# Designing a minibinder for a nucleoside 2-deoxyribosyltransferase

An arginine projects from a helix near the C-terminus of the target, a nucleoside 2-deoxyribosyltransferase from Actinomycetota. Around it lie alanines, larger hydrophobic residues, acidic side chains and loops with exposed backbone. A 69-residue minibinder with three helices is designed to cover this surface. Every complex here is a computer model, and every outcome is predicted rather than measured.

Target: MAGERCVYIASPLRFADSSREYLGTVMAALRGHGFDCLDPWDDADGSIEAGLAQAEAIVDRAARVAALAAADEAIGRRNAAMIERARGVFAVLDGVDVDSGTASEIGFAAACGLPIVGLRTDWRRTGDNEGCVVNLQVEYFIRSTGGAVFRQLDAAAARLAVLVAS

Starting binder: MTRRRLPEADFDALEEEYLEAKEKGEPDLAASLSRALAEYIMAAEGPEEVAEIQRRNRERRERYRRRRR

Folding the sequences together gives this model.
Amino acid sequence: MAGERCVYIASPLRFADSSREYLGTVMAALRGHGFDCLDPWDDADGSIEAGLAQAEAIVDRAARVAALAAADEAIGRRNAAMIERARGVFAVLDGVDVDSGTASEIGFAAACGLPIVGLRTDWRRTGDNEGCVVNLQVEYFIRSTGGAVFRQLDAAAARLAVLVAS
Amino acid sequence: MTRRRLPEADFDALEEEYLEAKEKGEPDLAASLSRALAEYIMAAEGPEEVAEIQRRNRERRERYRRRRR
Repeated sequence: MAGERCVYIASPLRFADSSREYLGTVMAALRGHGFDCLDPWDDADGSIEAGLAQAEAIVDRAARVAALAAADEAIGRRNAAMIERARGVFAVLDGVDVDSGTASEIGFAAACGLPIVGLRTDWRRTGDNEGCVVNLQVEYFIRSTGGAVFRQLDAAAARLAVLVAS
Repeated sequence: MTRRRLPEADFDALEEEYLEAKEKGEPDLAASLSRALAEYIMAAEGPEEVAEIQRRNRERRERYRRRRR
């Protein structure tokens, strides 16, 4: 079914305009390869932002901490559900290290049996040794699904299209 | 034209050319090399190998769903 090419975008939290623009470029390329994108940062109705703002406004510190923890849990549950609905995962690995949230999502997606590809345009290798570009466990999970870490957006998107196609 | 045979060029060599074109600020060459790398990926494996990878992923997905339920 053509509408069954939804892929989850695993990417670090960034609120800078350049980060949003970069993710837009990634999603445009994925759409050019026939994918629909599930973006965990897409808060179109503003409910995530409003929930966090309501929690932050609580005066009593203990109550504020509890409310923030509940809001965080709701976000985590939402993101896990998005991954479970996806047909694959496109992971953005740029940064000094792979973002811990992104790495966590990669591990979960591998366990779910989803194909995963990684994109790292950063020229710096940050892997544990010469055998890997990023953390060896992150690379293993990606490769265990038939994916790889790519330096070019179109190559990564093409690999994911091969793995998801059917 | 459903399949294009790439020369015996190594994927790593094409990737190095792509990175060099990006570093030198040659966007048309970089775009052309990016397309060549994507075409290499699409042609690199036969349908039997792709099907086996897809089958293993489906198997893992079914195991996950059974345990979750």

All mutations are in the binder. Each design is made from, and compared with, the current lead, which is initially the starting binder.

## Contacts along the binder's helices

Problem 1. Binder Y18 rests on target Q152. Binder Q54 hydrogen-bonds to the target backbone at V162, L163 and A165, and N57 does so at T145. Would a Y18W, Q54F, N57D variant outcompete the current lead in the model?

Solution. No, it plausibly loses by a wide margin, and no reliable pose emerges. Phenylalanine and aspartate cannot donate side-chain hydrogen bonds as the amides can, which may matter, but the three mutations cannot be separated.

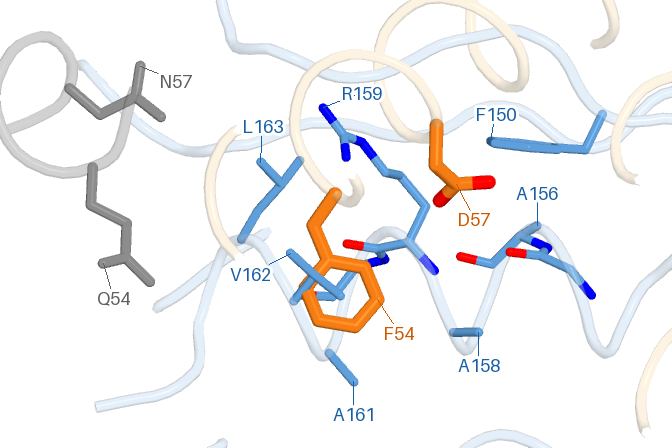
Q54F and N57D overlaid on the earlier pose near target R159, V162 and L163, with old side chains gray, new ones orange and target residues blue. The close-ups each come from a single predicted structure, whose polar contacts are dashed; only those that persist from model to model count as bonds in the text.

Problem 2. Binder I41, in helix 2, sits against target F150, A155, A158 and R159. Is binding predicted to be better or worse after I41V?

Solution. Better, and this becomes the current lead. Valine keeps A155, A158 and R159 but leaves F150, while binder R61 loses target C112. A slightly smaller hydrophobic group may settle more comfortably against the target helix.

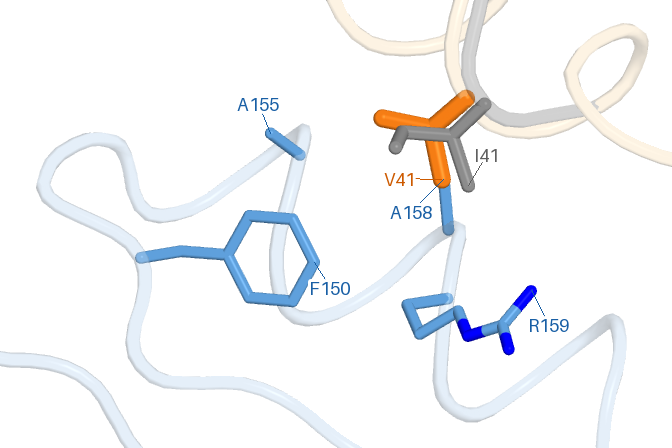
I41V beside target F150, A155, A158 and R159.

Problem 3. Binder E15, in helix 1, forms a salt bridge with target R151 and a hydrogen bond with Q152. Predict the consequence of E15Y for target engagement.

Solution. Probably much weaker engagement, with the binder's placement left uncertain. Tyrosine removes the negative charge and adds a bulky ring, either of which could suit this polar loop poorly.

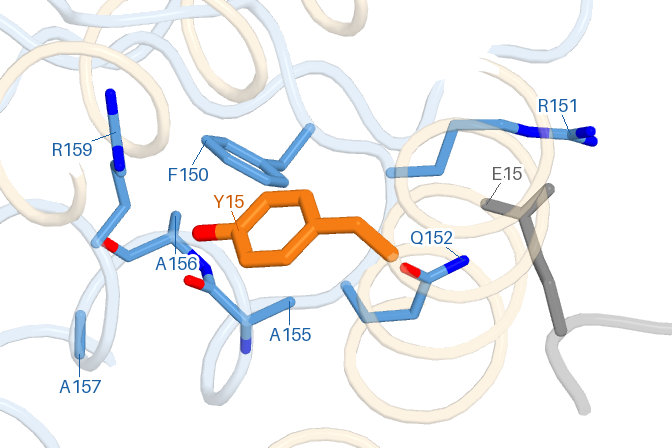
E15Y overlaid on the earlier pose near target F150, R151 and Q152.

Problem 4. In helix 3, binder N57 hydrogen-bonds to the backbone of target T145, and R61 lies against target G113. Would N57Q with R61H make the binder better?

Solution. Probably not; it looks far worse, and the model finds no convincing arrangement. The longer amide might overshoot its partner, or histidine might lack arginine's reach.

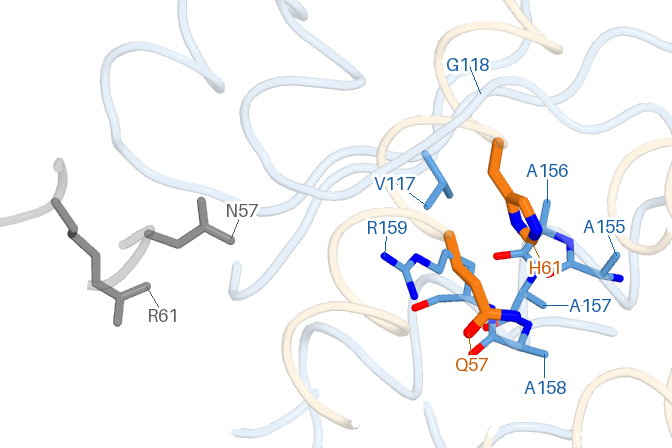
N57Q and R61H overlaid on the earlier pose, with target V117, G118 and A155 through R159.

## The binder's tail and the central patch

Problem 5. Binder R68, at the end of helix 3, forms a salt bridge with target E84. Assume R68N is introduced. Is binding predicted to drop?

Solution. No, it is predicted to stay about level, and R68 is retained. Asparagine makes no lasting contact, and the salt bridge from binder E15 to target R151 also disappears. An ion pair at the edge, probably exposed to water, may contribute little.

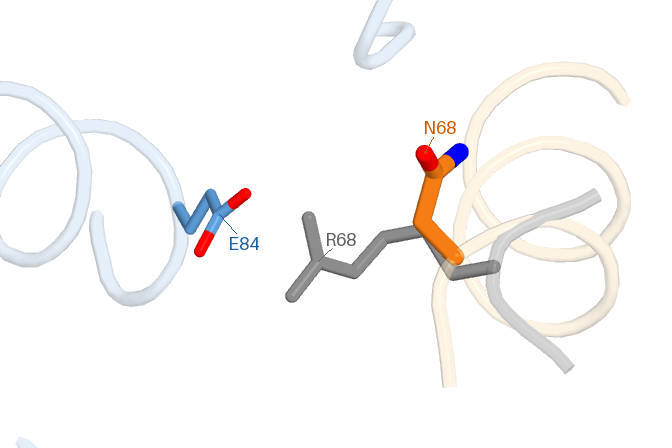
R68N beside target E84.

Problem 6. Binder V41 nestles against target A155, A158 and R159. Would V41G disrupt binding in the model?

Solution. Yes, predicted binding is severely disrupted, leaving no dependable pose. Glycine removes the hydrophobic contact and tends to destabilize helices. With valine also ahead of isoleucine, this position seems to need a compact side chain.

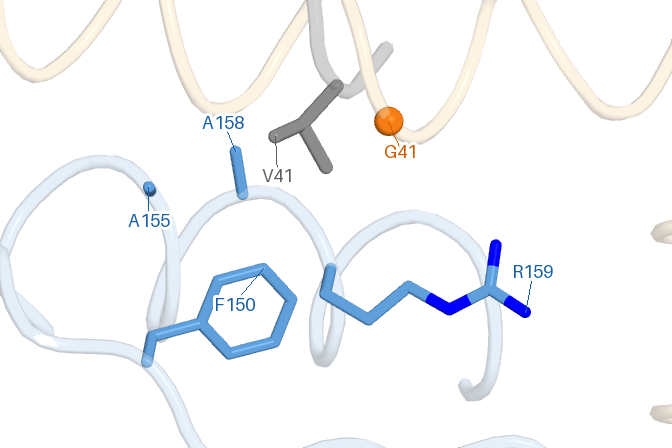
V41G overlaid on the earlier pose near target F150, A155, A158 and R159.

Problem 7. Binder L37 leans on target Q152, while I53 grazes target T145, G146, R159 and L163. Would an L37I, I53V variant outcompete the current lead?

Solution. No, it plausibly loses. I37 adds a contact with target A155, but V53 no longer reaches R159, and binder E15 loses its hydrogen bond to Q152. Either mutation could be responsible.

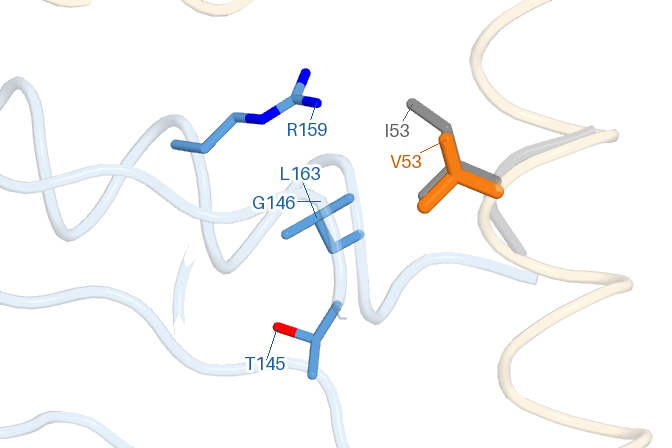
I53V among target T145, G146, R159 and L163.

Problem 8. Binder I53 in the current lead still brushes those same target residues. Is binding predicted to be better or worse after I53V alone?

Solution. Worse, apparently. Valine again falls short of target R159, so I53V could account for the previous loss. The trimming that helps at position 41 hurts here, perhaps because I53 only just spans the gap.

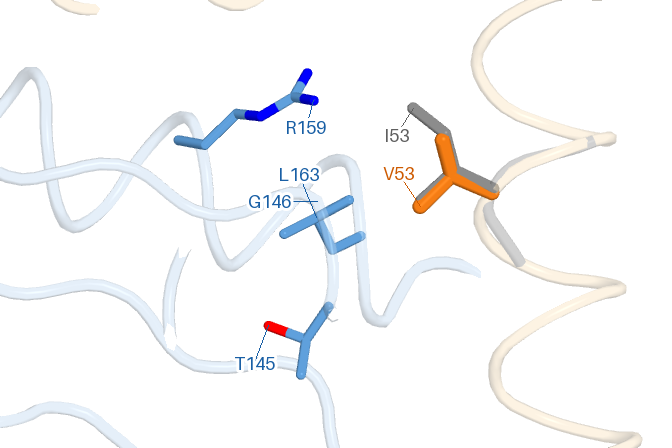
I53V with target T145, G146, R159 and L163.

## The flanks of the interface

Problem 9. Binder A44, in helix 2, has no regular target contact, and R60, in helix 3, lies against target G113. Predict the consequence of A44M with R60Q for engagement.

Solution. Probably stronger engagement, and both mutations enter the current lead. M44 skims target R159, while Q60 keeps G113 and hydrogen-bonds to the A111 backbone. Binder F11 now meets target F150 and A155, and E15 trades its salt bridge and Q152 contacts for a hydrogen bond to the R151 backbone. Q60's new bond may help, although neither mutation is tested alone.

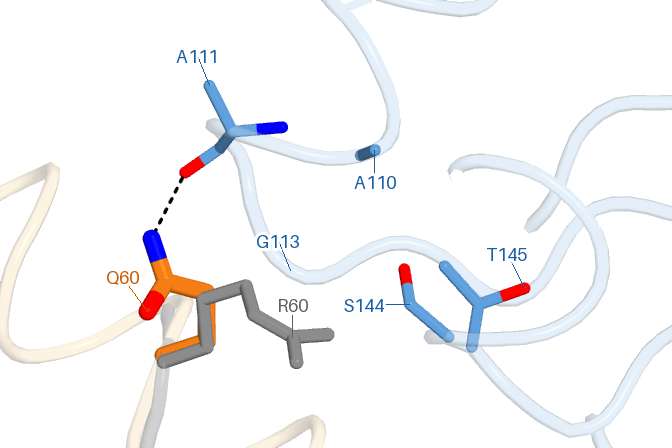
R60Q near target A111, G113 and T145.

Problem 10. Binder M42 covers target A158 and V162. Binder Y64 hydrogen-bonds to target E84 and lies across F108 and C112. Would M42R with Y64T make the binder better?

Solution. Probably not; it looks unchanged, and neither is kept. R42 retains V162 and hydrogen-bonds to target H33, while T64 gives up the ring's contacts for a hydrogen bond to the A111 backbone. The new polar contacts may offset the lost packing.

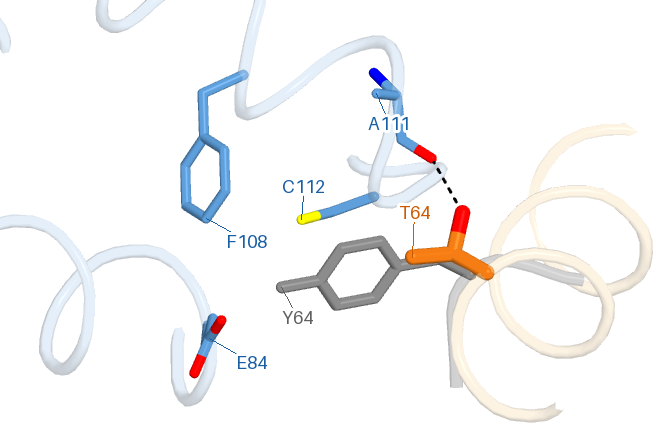
Y64T near target E84, F108, A111 and C112.

Problem 11. Binder F11, in helix 1, contacts target F150 and A155, and V41 contacts A155, A158 and R159. Assume F11L and V41I are introduced. Is binding predicted to drop?

Solution. Yes, it is predicted to drop sharply. L11 makes no sustained contact. I41 regains F150, but binder A38 loses target D154 and M42 loses A158. Isoleucine has already trailed valine, and losing the aromatic ring may add to the cost.

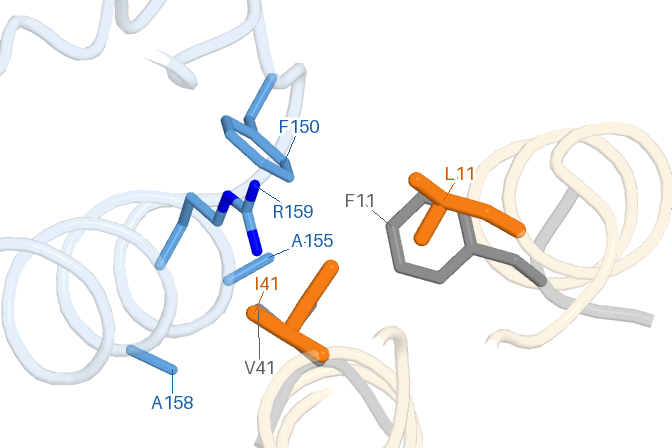
V41I and F11L beside target F150, A155, A158 and R159.

Problem 12. Along helix 2, binder S34 hydrogen-bonds to target Q152, both S34 and A38 touch D154, and M42 covers A158 and V162. Would S34Y, A38V and M42K together disrupt binding in the model?

Solution. No, they enhance predicted binding, and all three join the current lead. Y34 lies against Q152 and D154, hydrogen-bonding to D154's side chain and backbone. V38 keeps D154, and K42 keeps only A158. Among other shifts, binder V41 gains target F150 while L37 leaves Q152. Tyrosine's combination of broad surface and polar tip plausibly suits this spot, but the credit belongs to the set.

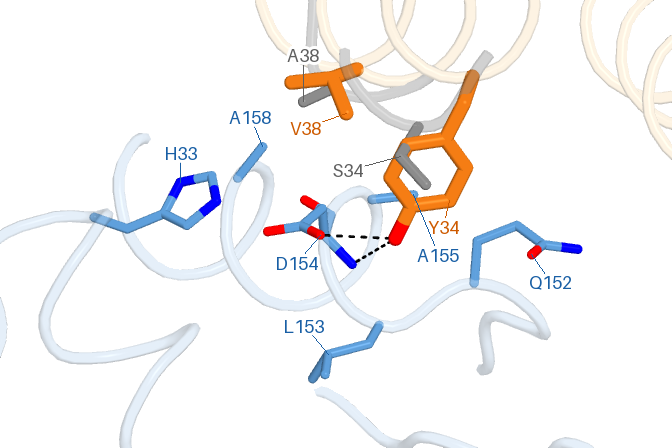
S34Y and A38V near target Q152, D154, A155 and A158.

Problem 13. Binder K24, in helix 1, makes no persistent contact with the target. Would a K24R variant outcompete the current lead?

Solution. Plausibly not; they look evenly matched, and lysine stays. Arginine also makes no lasting contact, so this exchange of positive side chains probably goes unnoticed by the target.

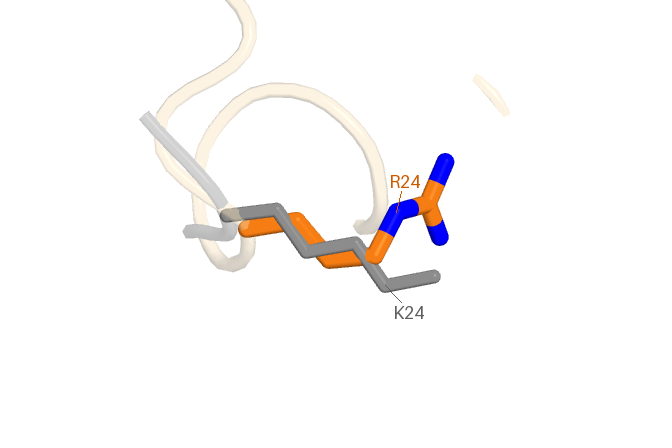
K24R, with no target residue close enough to draw.

Problem 14. Binder L19 lightly touches target R151 and Q152, while Y64 engages target E84, F108 and C112. Is binding predicted to be better or worse after L19I with Y64V?

Solution. Worse, apparently. I19 grazes only R151, V64 only A111, and binder V41 loses target F150. Unlike threonine, valine has no hydroxyl to make a replacement hydrogen bond. That could explain the contrast with Y64T, although the accompanying mutations differ.

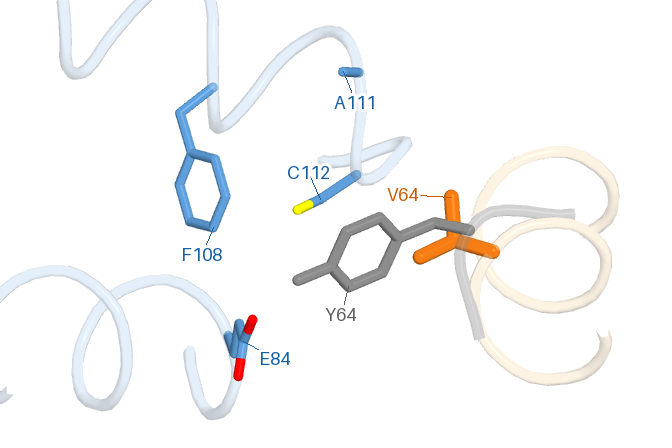
Y64V near target E84, F108, A111 and C112.

## The binder's loop and neighbouring helices

Problem 15. Binder E45, in the loop between helices 2 and 3, forms a salt bridge with target R159. Predict the consequence of E45F for engagement.

Solution. Probably stronger engagement, making this the current lead. F45 rests against R159, although binder Q54 loses its hydrogen bond to the target A165 backbone. Arginine offers a hydrocarbon stem and a flat charged tip, and covering these with a ring may be worth more than an exposed ion pair.

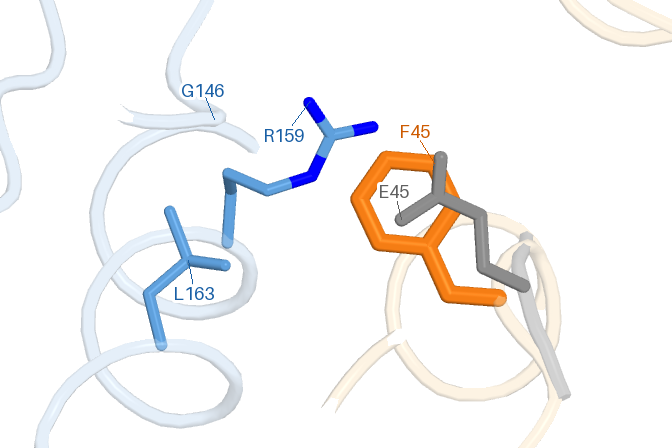
E45F near target G146, R159 and L163.

Problem 16. Binder E15 touches target R151 and hydrogen-bonds to Q152, while Q54 bonds to the backbone of target V162 and L163. Would E15Y with Q54L make the binder better?

Solution. Probably not; it looks far worse, with no trustworthy pose. Leucine cannot reproduce glutamine's hydrogen bonds, but E15Y alone has already given a similar result, so the cost of Q54L is unknown.

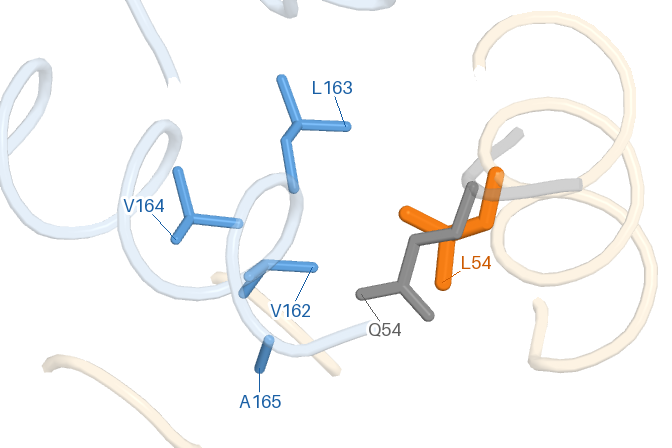
Q54L overlaid on the earlier pose near target V162 through A165.

Problem 17. Binder L19 brushes target R151 and Q152, F45 covers R159, and V50 touches V162. Assume L19Y, F45D and V50M are introduced. Is binding predicted to drop?

Solution. Yes, it is predicted to drop. Y19 hydrogen-bonds to Q152, D45 forms a salt bridge with R159, and M50 shifts to L163. However, binder Y18 loses Q152, V41 loses A158 and I53 loses L163. The result fits a preference for a ring over an acid at 45, without isolating it.

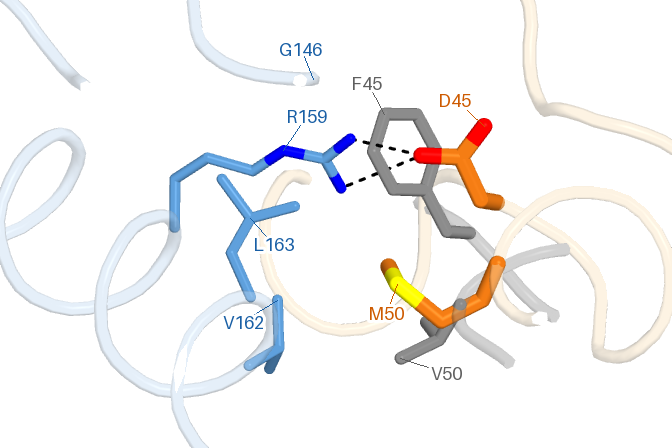
F45D and V50M near target R159, V162 and L163.

Problem 18. Binder F45 lies on target R159, V50 meets V162, and Q60 touches G113 and bonds to the A111 backbone. Would F45Q, V50F and Q60Y together disrupt binding in the model?

Solution. Yes, predicted binding is badly disrupted, and no clear pose is found. Losing the ring at 45 or crowding positions 50 and 60 could each contribute.

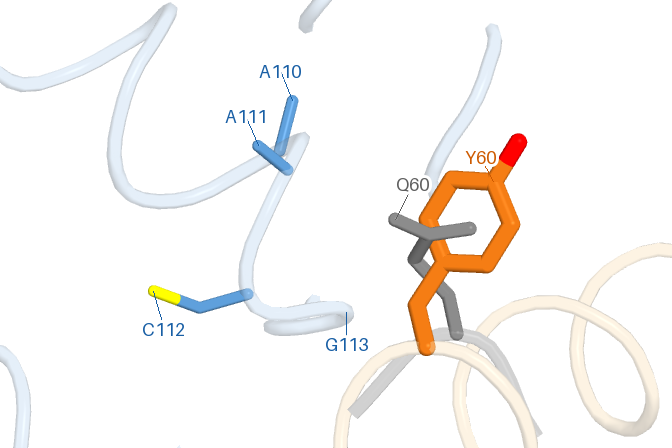
Q60Y overlaid on the earlier pose near target A110 through G113.

## The whole interface

The best design is the lead from Problem 15, carrying S34Y, A38V, I41V, M42K, A44M, E45F and R60Q. It is predicted to bind far better than the starting binder, with a confidently modelled interface.

Final binder: MTRRRLPEADFDALEEEYLEAKEKGEPDLAASLYRALVEYVKAMFGPEEVAEIQRRNREQRERYRRRRR

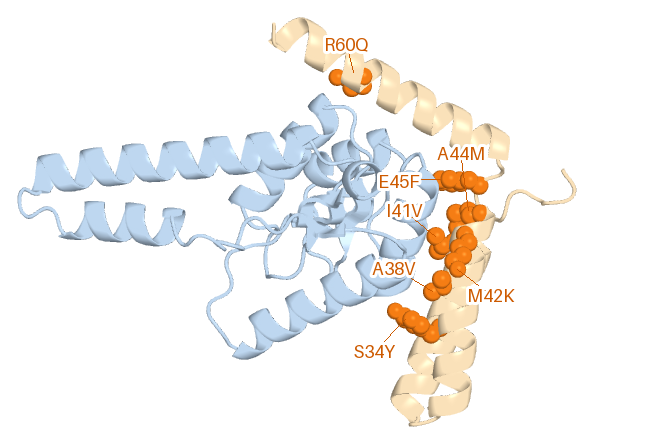
The final complex, with the target pale blue, the binder pale orange and side chains that differ from the start as orange spheres.

At the centre, the predictions favor hydrophobic side chains of well-matched size: valine at binder 41 against target F150, A155, A158 and R159, phenylalanine at 45 over R159, and isoleucine at 53 beside G146 and L163. Single mutations support each choice, as they do glutamate over tyrosine at 15, beside target R151 and Q152.

With less certainty, the predictions favor aromatic rings at binder 11, against target F150, and at 34, with a hydroxyl for target D154. They also favor keeping the amides Q54, N57 and Q60, which hydrogen-bond to the target backbone. Binder Y64 covers target E84, F108 and C112, though a design with threonine there holds level. Positions 24 and 68 tolerate the substitutions tried.

The changes to avoid are glycine or isoleucine at 41, valine at 53 and tyrosine at 15. Bulky replacements at 50, 54 and 60 are suspect, though tested only in combinations. Salt bridges alone are a poor guide, since the modelled complex fares better with a ring against target R159 than with an opposite charge.